Target, the MyoB light chain from Dictyostelia: MSDEKSQLIEAFYNFDHDYDGFVSVEEFRGILRDGLPMPEPEIQEFLAAADPNNTGFIDYKAFAAMLYSVDES

Starting antibody Fv, with its heavy and light chains each numbered sequentially: VH: QVQLQESGPGLVKPSETLSLTCTVSGGSISSSSYSWGWIRQPPGKGLEWIGSISSKGYPVYNPSLKSRVTISVDTSKNQFSLKMNSMTAADTAVYYCARLGRPPEYEPDLRRVGYFGYWGQGTLVTVSS VL: QSALTQPPSVSGAPGQRVAISCTGSSANIGADTDVHWYQQLPRTAPKLLIYGSSKRASGVPDRFSGSQSGTSASLVITGLQPEDEADYFCQSLDVNNRARVFGTGTKVTVL

Co-folded model of the target and the binder:
Amino acid sequence: MSDEKSQLIEAFYNFDHDYDGFVSVEEFRGILRDGLPMPEPEIQEFLAAADPNNTGFIDYKAFAAMLYSVDES
Amino acid sequence: QVQLQESGPGLVKPSETLSLTCTVSGGSISSSSYSWGWIRQPPGKGLEWIGSISSKGYPVYNPSLKSRVTISVDTSKNQFSLKMNSMTAADTAVYYCARLGRPPEYEPDLRRVGYFGYWGQGTLVTVSS
Amino acid sequence: QSALTQPPSVSGAPGQRVAISCTGSSANIGADTDVHWYQQLPRTAPKLLIYGSSKRASGVPDRFSGSQSGTSASLVITGLQPEDEADYFCQSLDVNNRARVFGTGTKVTVL
């Protein structure tokens, strides 16, 4: 498990206000833009994949697993 | 040590609004990373989560109750509250307030769900005509 | 409502082992969620017993243990004591509704 994956999950963890493994789209965008960083066009692509039903919330452990899935064996 | 105490009426008429308050002592709602929840238990039955609210005022509700529930926080009084409209006999229960917590630092073996580490004593609310 | 299913009751003699199952689905336990356990002594509030599926809360004896696999979880009490006679509830998250869900409850009787 990479340090980068764990650090990203920990960043989301700090914004999971209701302790259910989700963060708001606004917090998701902010963390990716400032923390990685990630350019806004790439963030939009990940938002479409991560919240396809427009719930307004992102399962951030699932997102981190998707982002770092290559070579996690 | 953090302590929680429910207060409010024990008897509510059908169709009226329940209003309960939880007073927190031994710790501060405004200076903590915890969330604050309401859970109920009909006599002789199981537990049902009603909702919770963060110290910053972000509420989340059980979808089955959301249309008639409001949870709020008053940091100046170190209290959080439950308001439930349109009460029926099915809402007769012991109502608990509780602190929703988790480890302050992320641990890889935690998956995603916080836990209710401290509970109030509970207050029985009877809905009767 | 997606309650977690528990046996209504289990019993054992002092010193014996009892196990309490908590059966969920792909929408909750099977969705990589934590499972927590609460002990409720008669006429008292629930008390946290196990969190994070297997970690004991402060002051909980090591004869209590929890585990999780697939869509289910288990609470095991070894060396059963008379003071363990209580109701036990599991709790997890329904990820589709972002709703905390409790198990149906299990009464442990010490014979």
């Amino acid at each position: 498990m990479s340090d980068e994956k764990s650090q990203l999950i920990e960043a989301f963890y700090n914004f999971d206000h209701d302790y259910d493994g989700f963060v708001s789209v606004e917090e998701f965008r902010g963390i990716l833009r400032d923390g990685l960083p990630m350019p806004e066009p790439e963030i939009q692509e990940f938002l479409a994949a991560a919240d396809p039903n427009n719930t307004g919330f992102i399962d951030y452990k699932a997102f981190a697993a998707m982002l770092y899935s290559v070579d996690e064996s | 040590q953090v302590q929680l105490q429910e207060s409010g009426p024990g008897l509510v008429k059908p169709s009226e609004t329940l209003s309960l308050t939880c007073t927190v002592s031994g710790g501060s709602i405004s200076s903590s990373s915890y969330s604050w929840g309401w859970i109920r238990q009909p006599p002789g039955k199981g537990l049902e989560w009603i909702g919770s609210i963060s110290s910053k005022g972000y509420p989340v509700y059980n979808p089955s109750l959301k249309s008639r529930v409001t949870i709020s926080v008053d940091t100046s009084k170190n209290q959080f509250s439950l308001k439930m409209n349109s009460m029926t006999a099915a809402d007769t229960a012991v109502y608990y307030c509780a602190r929703l917590g988790r480890p302050p630092e992320y641990e890889p073996d935690l998956r995603r769900v916080g836990y209710f580490g401290y509970w109030g004593q509970g207050t029985l609310v009877t809905v009767s005509s | 409502q997606s309650a977690l299913t528990q046996p209504p009751s289990v019993s054992g003699a002092p010193g014996q082992r009892v196990a309490i199952s908590c059966t969920g689905s792909s929408a909750n336990i099977g969705a990589d969620t934590d499972v927590h356990w609460y002990q409720q002594l008669p006429r008292t509030a629930p008390k946290l017993l196990i969190y994070g599926s297997s970690k004991r809360a402060s002051g909980v004896p090591d004869r209590f243990s929890g585990s999780q696999s697939g869509t289910s979880a288990s609470l095991v009490i070894t060396g059963l004591q008379p003071e363990d006679e209580a109701d036990y509830f599991c709790q997890s998250l329904d990820v589709n509704n972002r709703a905390r869900v409790f198990g149906t409850g299990t009464k442990v009787t010490v014979l």

All structures and binding effects below are computed estimates, and confirming them would take experiments.

## Variant 1

The heavy-chain V60L variant shows essentially unchanged predicted binding. V60, in CDR-H2, rests against target D18, and leucine does the same. A longer hydrocarbon offers a carboxylate no new chemistry, which may be why little changes. V60 stays.

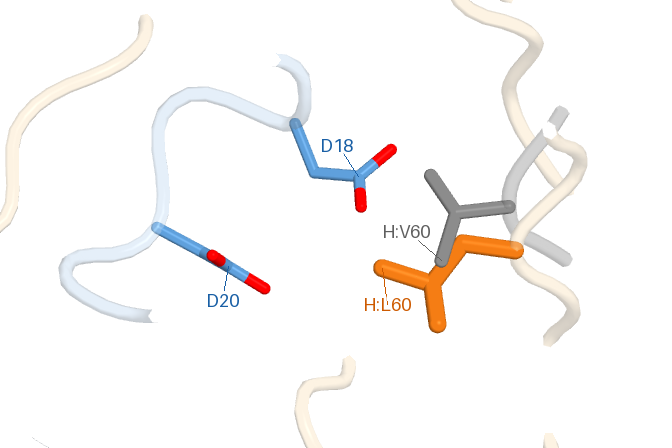
Heavy-chain V60L beside target D18 and D20, with the old side chain in gray, the new one in orange and target residues in blue. Only one of the repeated predictions is pictured each time, with dashes for its possible hydrogen bonds; the description keeps to bonds found in a majority of the models.

## Variant 2

For the heavy-chain S33I+P103A+Y106G variant, predicted affinity declines sharply. In the starting design, the backbones of S33 (CDR-H1) and P103 (CDR-H3) hydrogen-bond to target Y19 and Y13 respectively, while Y106 lies against target I9, E10 and Y13. The variant cannot be placed reliably on the target. Losing the tyrosine ring and loosening CDR-H3 are plausible causes, but the mutations cannot be judged separately. None is kept.

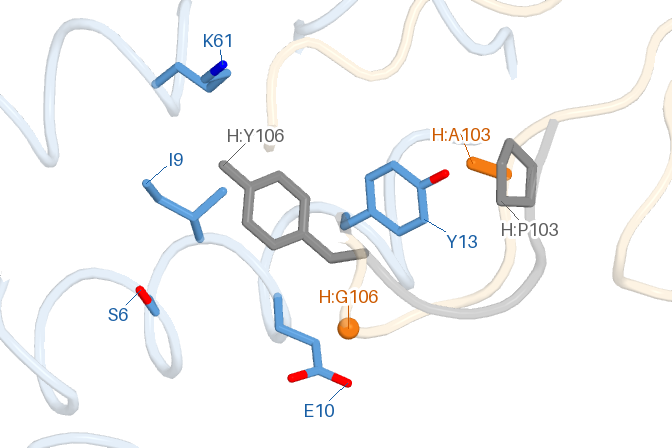
Heavy-chain Y106G and P103A, laid onto the earlier design's pose, with target S6, I9, E10, Y13 and K61.

## Variant 3

Relative to the best design so far, heavy-chain S35Q gives an equivalent predicted binder. Glutamine preserves this CDR-H1 serine's hydrogen bond to the backbone of target H17 and also reaches target D18 and Y19. CDR-H3 meanwhile trades contacts: heavy-chain R111 gains a salt bridge to target D59, for example, while heavy-chain R112 lets go of target D20 and G21. Gains and losses may cancel, and S35 stays.

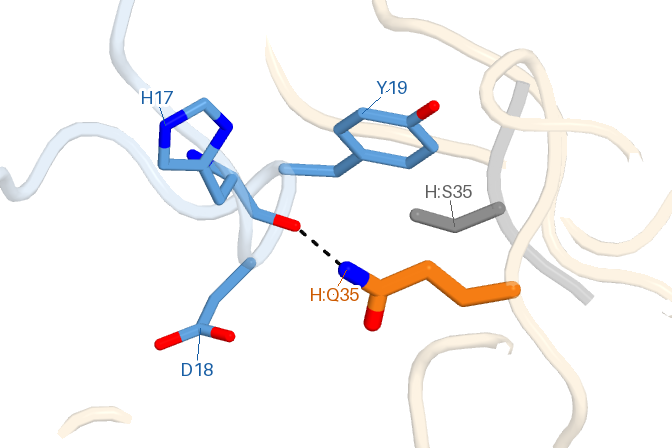
Heavy-chain S35Q with target H17, D18 and Y19.

## Variant 4

The heavy-chain R111K variant shows about the same computed binding. Both side chains are positive, and both only graze target K61 from CDR-H3. The neighboring heavy-chain R112 loses its backbone hydrogen bond to target G21 at no evident cost. The mutation is not adopted.

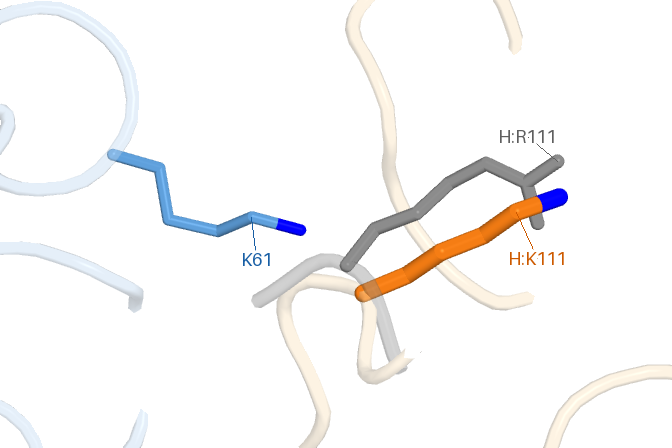
Heavy-chain R111K near target K61.

## Variant 5

For the heavy-chain Y106N variant, predicted affinity declines. The tyrosine covers target I9, E10 and the helical Y13, and with asparagine the model finds no dependable binding arrangement. A small polar amide probably cannot replace that broad surface, which seems to matter in this version of CDR-H3. Y106 stays.

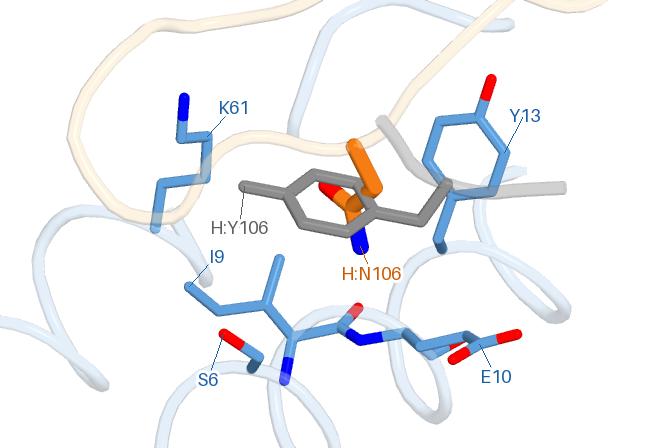
Heavy-chain Y106N, laid onto the earlier design's pose, with target S6, I9, E10, Y13 and K61.

## Variant 6

Combining heavy-chain G101E+L110K with light-chain R100L is predicted to make a far poorer binder. Beforehand, G101 barely meets target Y19, the L110 backbone hydrogen-bonds to target K61, and R100, in CDR-L3, hydrogen-bonds to the backbone of target D18 and Y19. The variant's placement is too uncertain to read. Leucine cannot supply arginine's side-chain hydrogen bonds, and the new lysine might repel target K61, but neither effect is isolated. All are dropped.

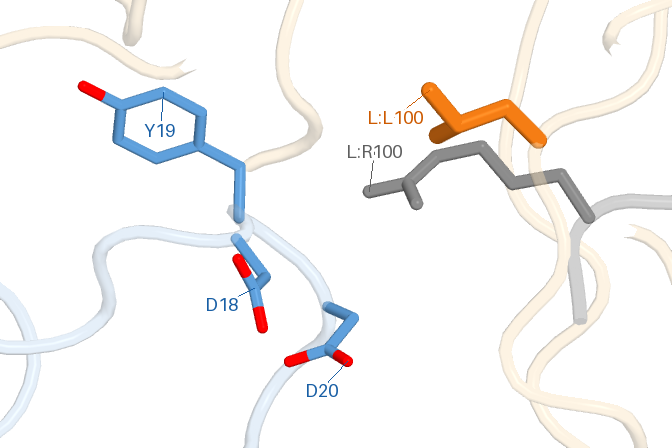
Light-chain R100L with target D18, Y19 and D20.

## Variant 7

The light-chain R100F variant shows poorer predicted binding. It too lacks a trustworthy pose. Phenylalanine has bulk, but it has neither donors for the backbone of target D18 and Y19 nor a positive charge to suit this acidic loop. With the leucine variant, this suggests that the position needs arginine's polar end, so R100 stays.

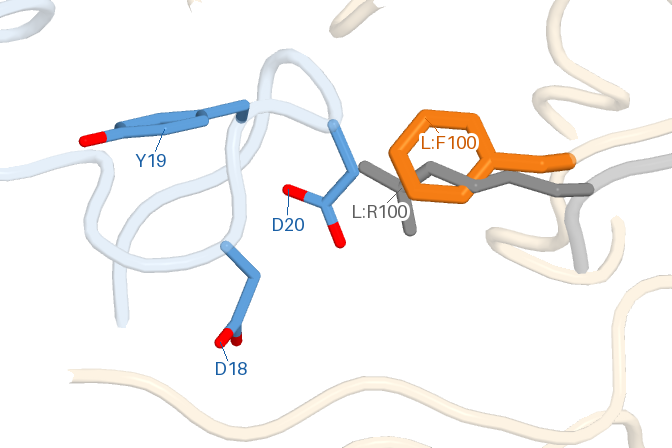
Light-chain R100F with target D18, Y19 and D20.

## Variant 8

For the heavy-chain L110D variant, computed affinity declines. L110 reaches target K61 through its backbone, which aspartate could also do, and the new charge might even attract the lysine. Yet no clear binding geometry emerges. The contacts do not explain the loss, and L110 stays.

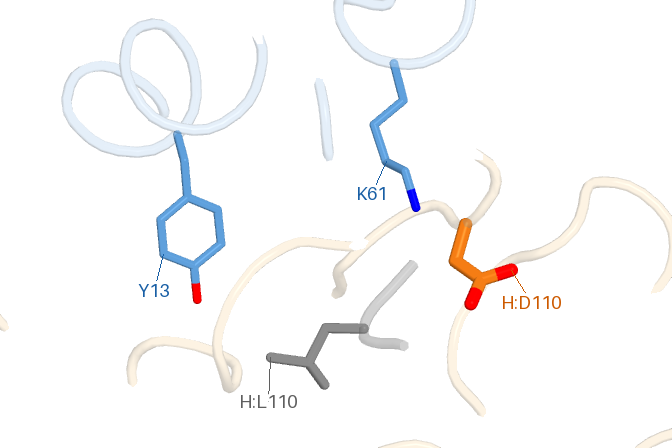
Heavy-chain L110D, laid onto the earlier design's pose, with target Y13 and K61.

## Variant 9

Relative to the best design so far, heavy-chain R102L+R112S with light-chain R98N gives a much poorer predicted binder. R102 lies against target Y13 and Y19 and hydrogen-bonds to the Y13 backbone. R112 contacts target D20 and G21 and forms a salt bridge with target D59. R98, in CDR-L3, pairs with target D18 and D20 while leaning on target F22 and F57.

The variant has no credible pose. Stripping positive charge from a surface facing aspartates is a likely cause, though each arginine's share is unknown. The arginines stay.

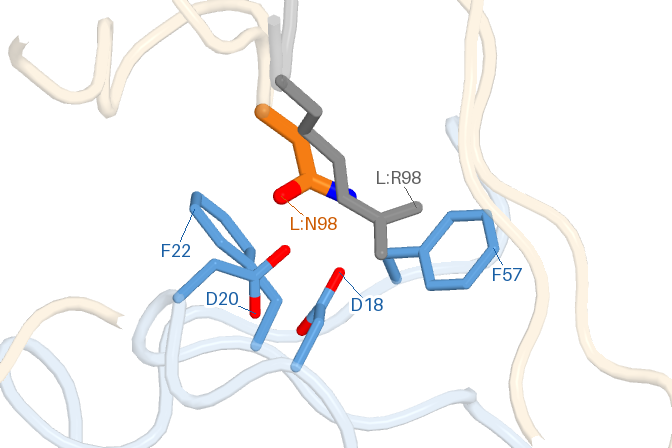
Light-chain R98N with target D18, D20, F22 and F57.

## Variant 10

The heavy-chain G101D variant shows better predicted binding. Like glycine, the aspartate hardly touches target Y19, and the differences appear elsewhere. Heavy-chain K56 now meets target H17, heavy-chain R111 forms a salt bridge with target D59, and heavy-chain R112 shifts from target D20 and G21 to Y13. Heavy-chain L110 loses its hydrogen bond to target K61.

The benefit is probably indirect, perhaps from a change in the preferred shape of CDR-H3. G101D is carried forward.

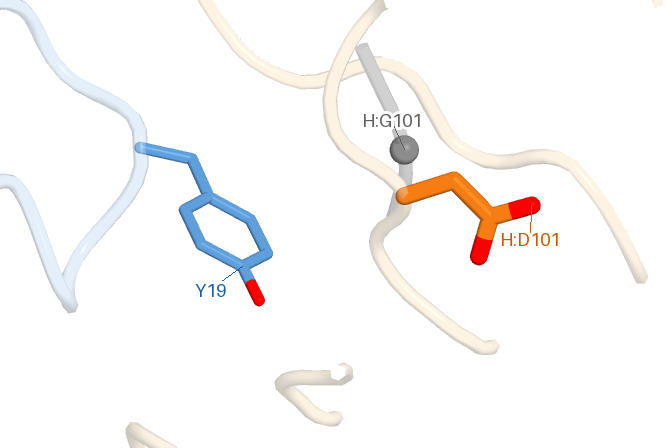
Heavy-chain G101D near target Y19.

## Variant 11

For the heavy-chain Y58R variant, predicted affinity improves. The CDR-H2 tyrosine only brushes target D18, whereas arginine forms a salt bridge with it and rests against target F57, on a strand. A long, positive side chain appears well suited to an aspartate beside an aromatic ring, much as light-chain R98 is. Y58R joins G101D in the best design so far.

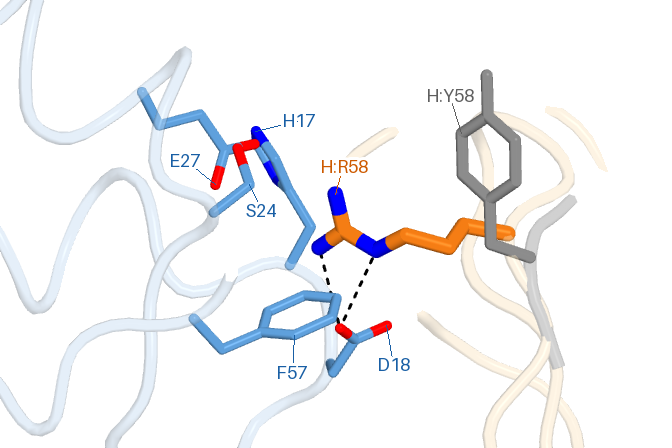
Heavy-chain Y58R with target H17, D18, S24, E27 and F57.

## Variant 12

Heavy-chain S32D+K56Q+V60L yields a binder predicted to be equivalent to the best design so far. Position 32, in CDR-H1, stays at the fringe of target Y19, glutamine replaces lysine against target H17, and leucine again sits on target D18. The H17 contact apparently does not require a positive charge. None of these mutations is kept.

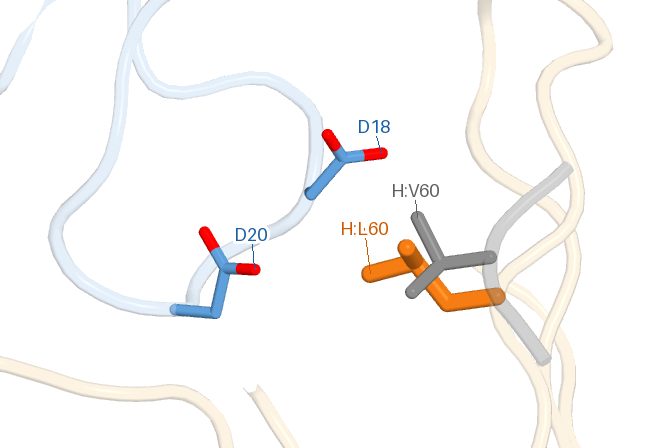
Heavy-chain V60L with target D18 and D20.

## Variant 13

The heavy-chain S35P+L110Y+R111Y variant shows better predicted binding. Proline gives up serine's hydrogen bond to the backbone of target H17, stays against target Y19 and adds contact with target D18. Both new tyrosines only skim target K61, and the R111 salt bridge to target D59 disappears.

Around target Y19, heavy-chain S33 gains a hydrogen bond, heavy-chain Y34 swaps its backbone hydrogen bond for packing, and heavy-chain L100 withdraws. Heavy-chain V60 also leaves target D18. A snugger CDR-H1 fit could explain the gain, but no single mutation can be credited. All three are carried forward.

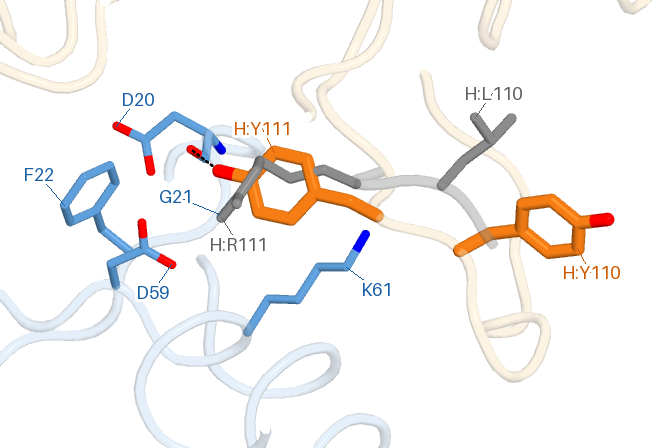
Heavy-chain R111Y and L110Y with target D20, G21, F22, D59 and K61.

## Variant 14

For the heavy-chain Y106I variant, computed affinity holds steady. In the best design so far, Y106 no longer has a consistent target contact. Isoleucine reaches target I9 and Y13, and heavy-chain Y110 gains a hydrogen bond to target S6 and closer contact with target K61. These additions bring no clear benefit, so Y106 stays.

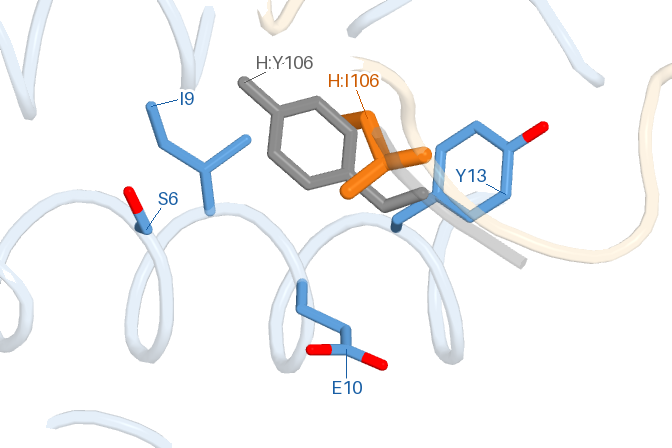
Heavy-chain Y106I with target S6, I9, E10 and Y13.

## Variant 15

Relative to the best design so far, heavy-chain P104E gives an equivalent predicted binder. Either residue has only a glancing contact with target Y13, so this CDR-H3 position seems peripheral. Heavy-chain V60 returns to target D18, while heavy-chain Y34 slips off target Y19. P104 stays.

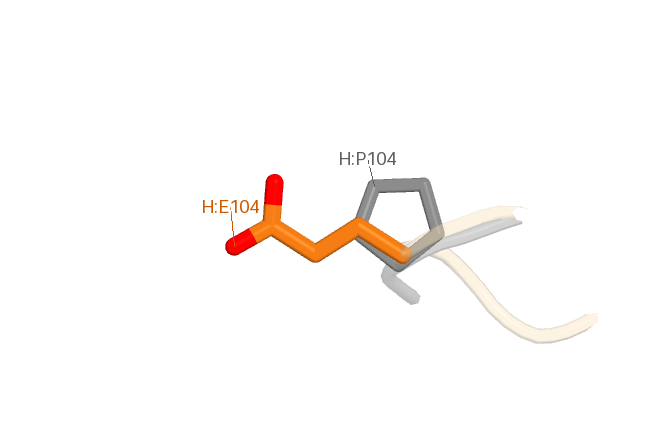
Heavy-chain P104E, with no target residue close enough to be drawn.

## Variant 16

The heavy-chain E105K variant shows essentially unchanged predicted binding. Glutamate barely reaches target Y13, and lysine just grazes target Y13 and N14, while heavy-chain Y110 picks up target E10. Reversing the charge probably matters little because neither side chain forms a salt bridge with the target. E105 stays.

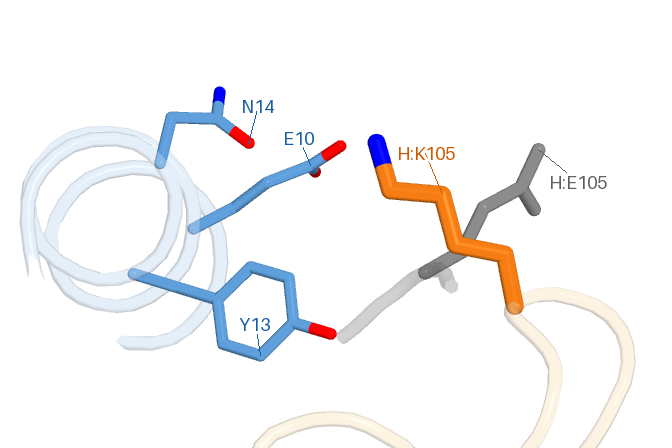
Heavy-chain E105K with target E10, Y13 and N14.

## Variant 17

For the heavy-chain Y106E variant, predicted affinity holds steady. Neither tyrosine nor glutamate keeps a lasting contact with the target. The contrast with Y106N suggests that the ring mattered while it lay on the target in the starting design and became dispensable once it lost that contact. The mutation is not adopted.

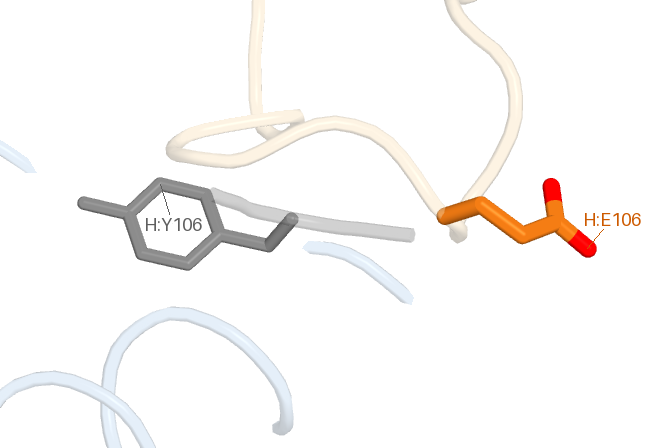
Heavy-chain Y106E, with the old binder laid onto the new pose and no target residue close enough to be drawn.

## Variant 18

Relative to the best design so far, heavy-chain P35S+Y111K+G114P makes a far poorer predicted binder. Serine recovers its hydrogen bond to the backbone of target H17 but loses proline's packing on target D18 and Y19. Lysine at 111 has no stable contact, where tyrosine skimmed target K61. Proline at 114, in CDR-H3, touches target Y19 but lacks glycine's backbone-to-backbone hydrogen bond to it.

Heavy-chain S33 and Y34 and light-chain R100 also lose interactions with target Y19, and new contacts at target D20 and K61 do not compensate. G114P is a reasonable suspect, since proline has no amide hydrogen and restricts the backbone, but it is not tested alone. All are dropped.

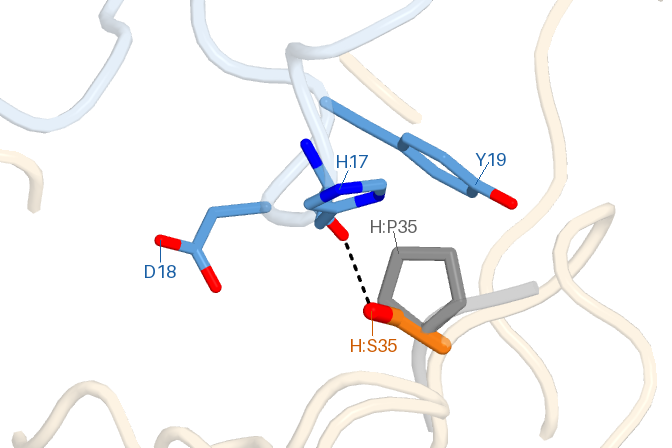
Heavy-chain P35S with target H17, D18 and Y19.

## The resulting design

The best design overall is variant 13, carrying heavy-chain S35P+Y58R+G101D+L110Y+R111Y. It is predicted to bind far better than the starting design, with moderate confidence in the modelled interface.

Final sequences: VH: QVQLQESGPGLVKPSETLSLTCTVSGGSISSSSYPWGWIRQPPGKGLEWIGSISSKGRPVYNPSLKSRVTISVDTSKNQFSLKMNSMTAADTAVYYCARLDRPPEYEPDYYRVGYFGYWGQGTLVTVSS VL: QSALTQPPSVSGAPGQRVAISCTGSSANIGADTDVHWYQQLPRTAPKLLIYGSSKRASGVPDRFSGSQSGTSASLVITGLQPEDEADYFCQSLDVNNRARVFGTGTKVTVL

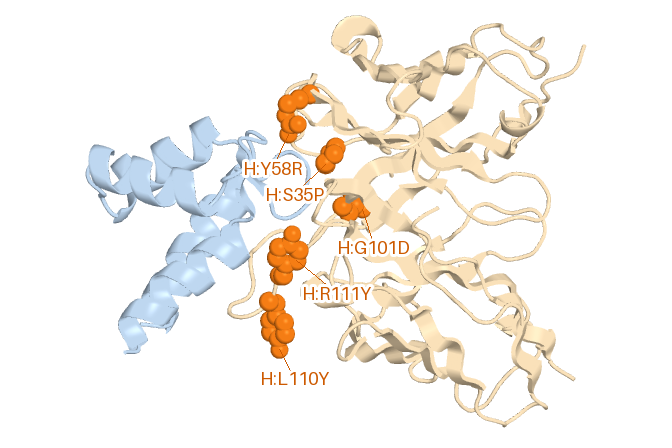
The whole final complex, with the target in pale blue, the binder in pale orange and side chains that differ from the start as orange spheres.

## What this target wants

The predictions favor a binder that surrounds the target's H17–D20 loop. Its aspartates suit arginines: heavy-chain R58 pairs with target D18, light-chain R98 pairs with target D18 and D20, and both also lean on nearby target phenylalanines. Light-chain R100 supplies hydrogen bonds to the loop's backbone. Heavy-chain V113 and light-chain L93 add aliphatic contact at target D20, and heavy-chain S54 and K56 flank target H17.

Target Y19 is best served by a close fit, with a small hydroxyl at heavy-chain S33, rings at heavy-chain Y34 and P35, and an available backbone at heavy-chain G114. Heavy-chain R102 spans target Y19 and Y13, and the heavy-chain P103 backbone also holds Y13. Aspartate is preferred to glycine at heavy-chain 101, apparently for indirect reasons.

The predictions argue against hydrophobic replacements for light-chain R100, removing the interface arginines together and, less certainly, proline at heavy-chain 114. Aspartate at heavy-chain 110 and asparagine at heavy-chain 106 are unfavorable in the starting design. In the final design, the substitutions tried at heavy-chain 104 to 106 make little difference, so the modelled interface appears to depend mainly on charge pairing and close fit around target D18, Y19 and D20.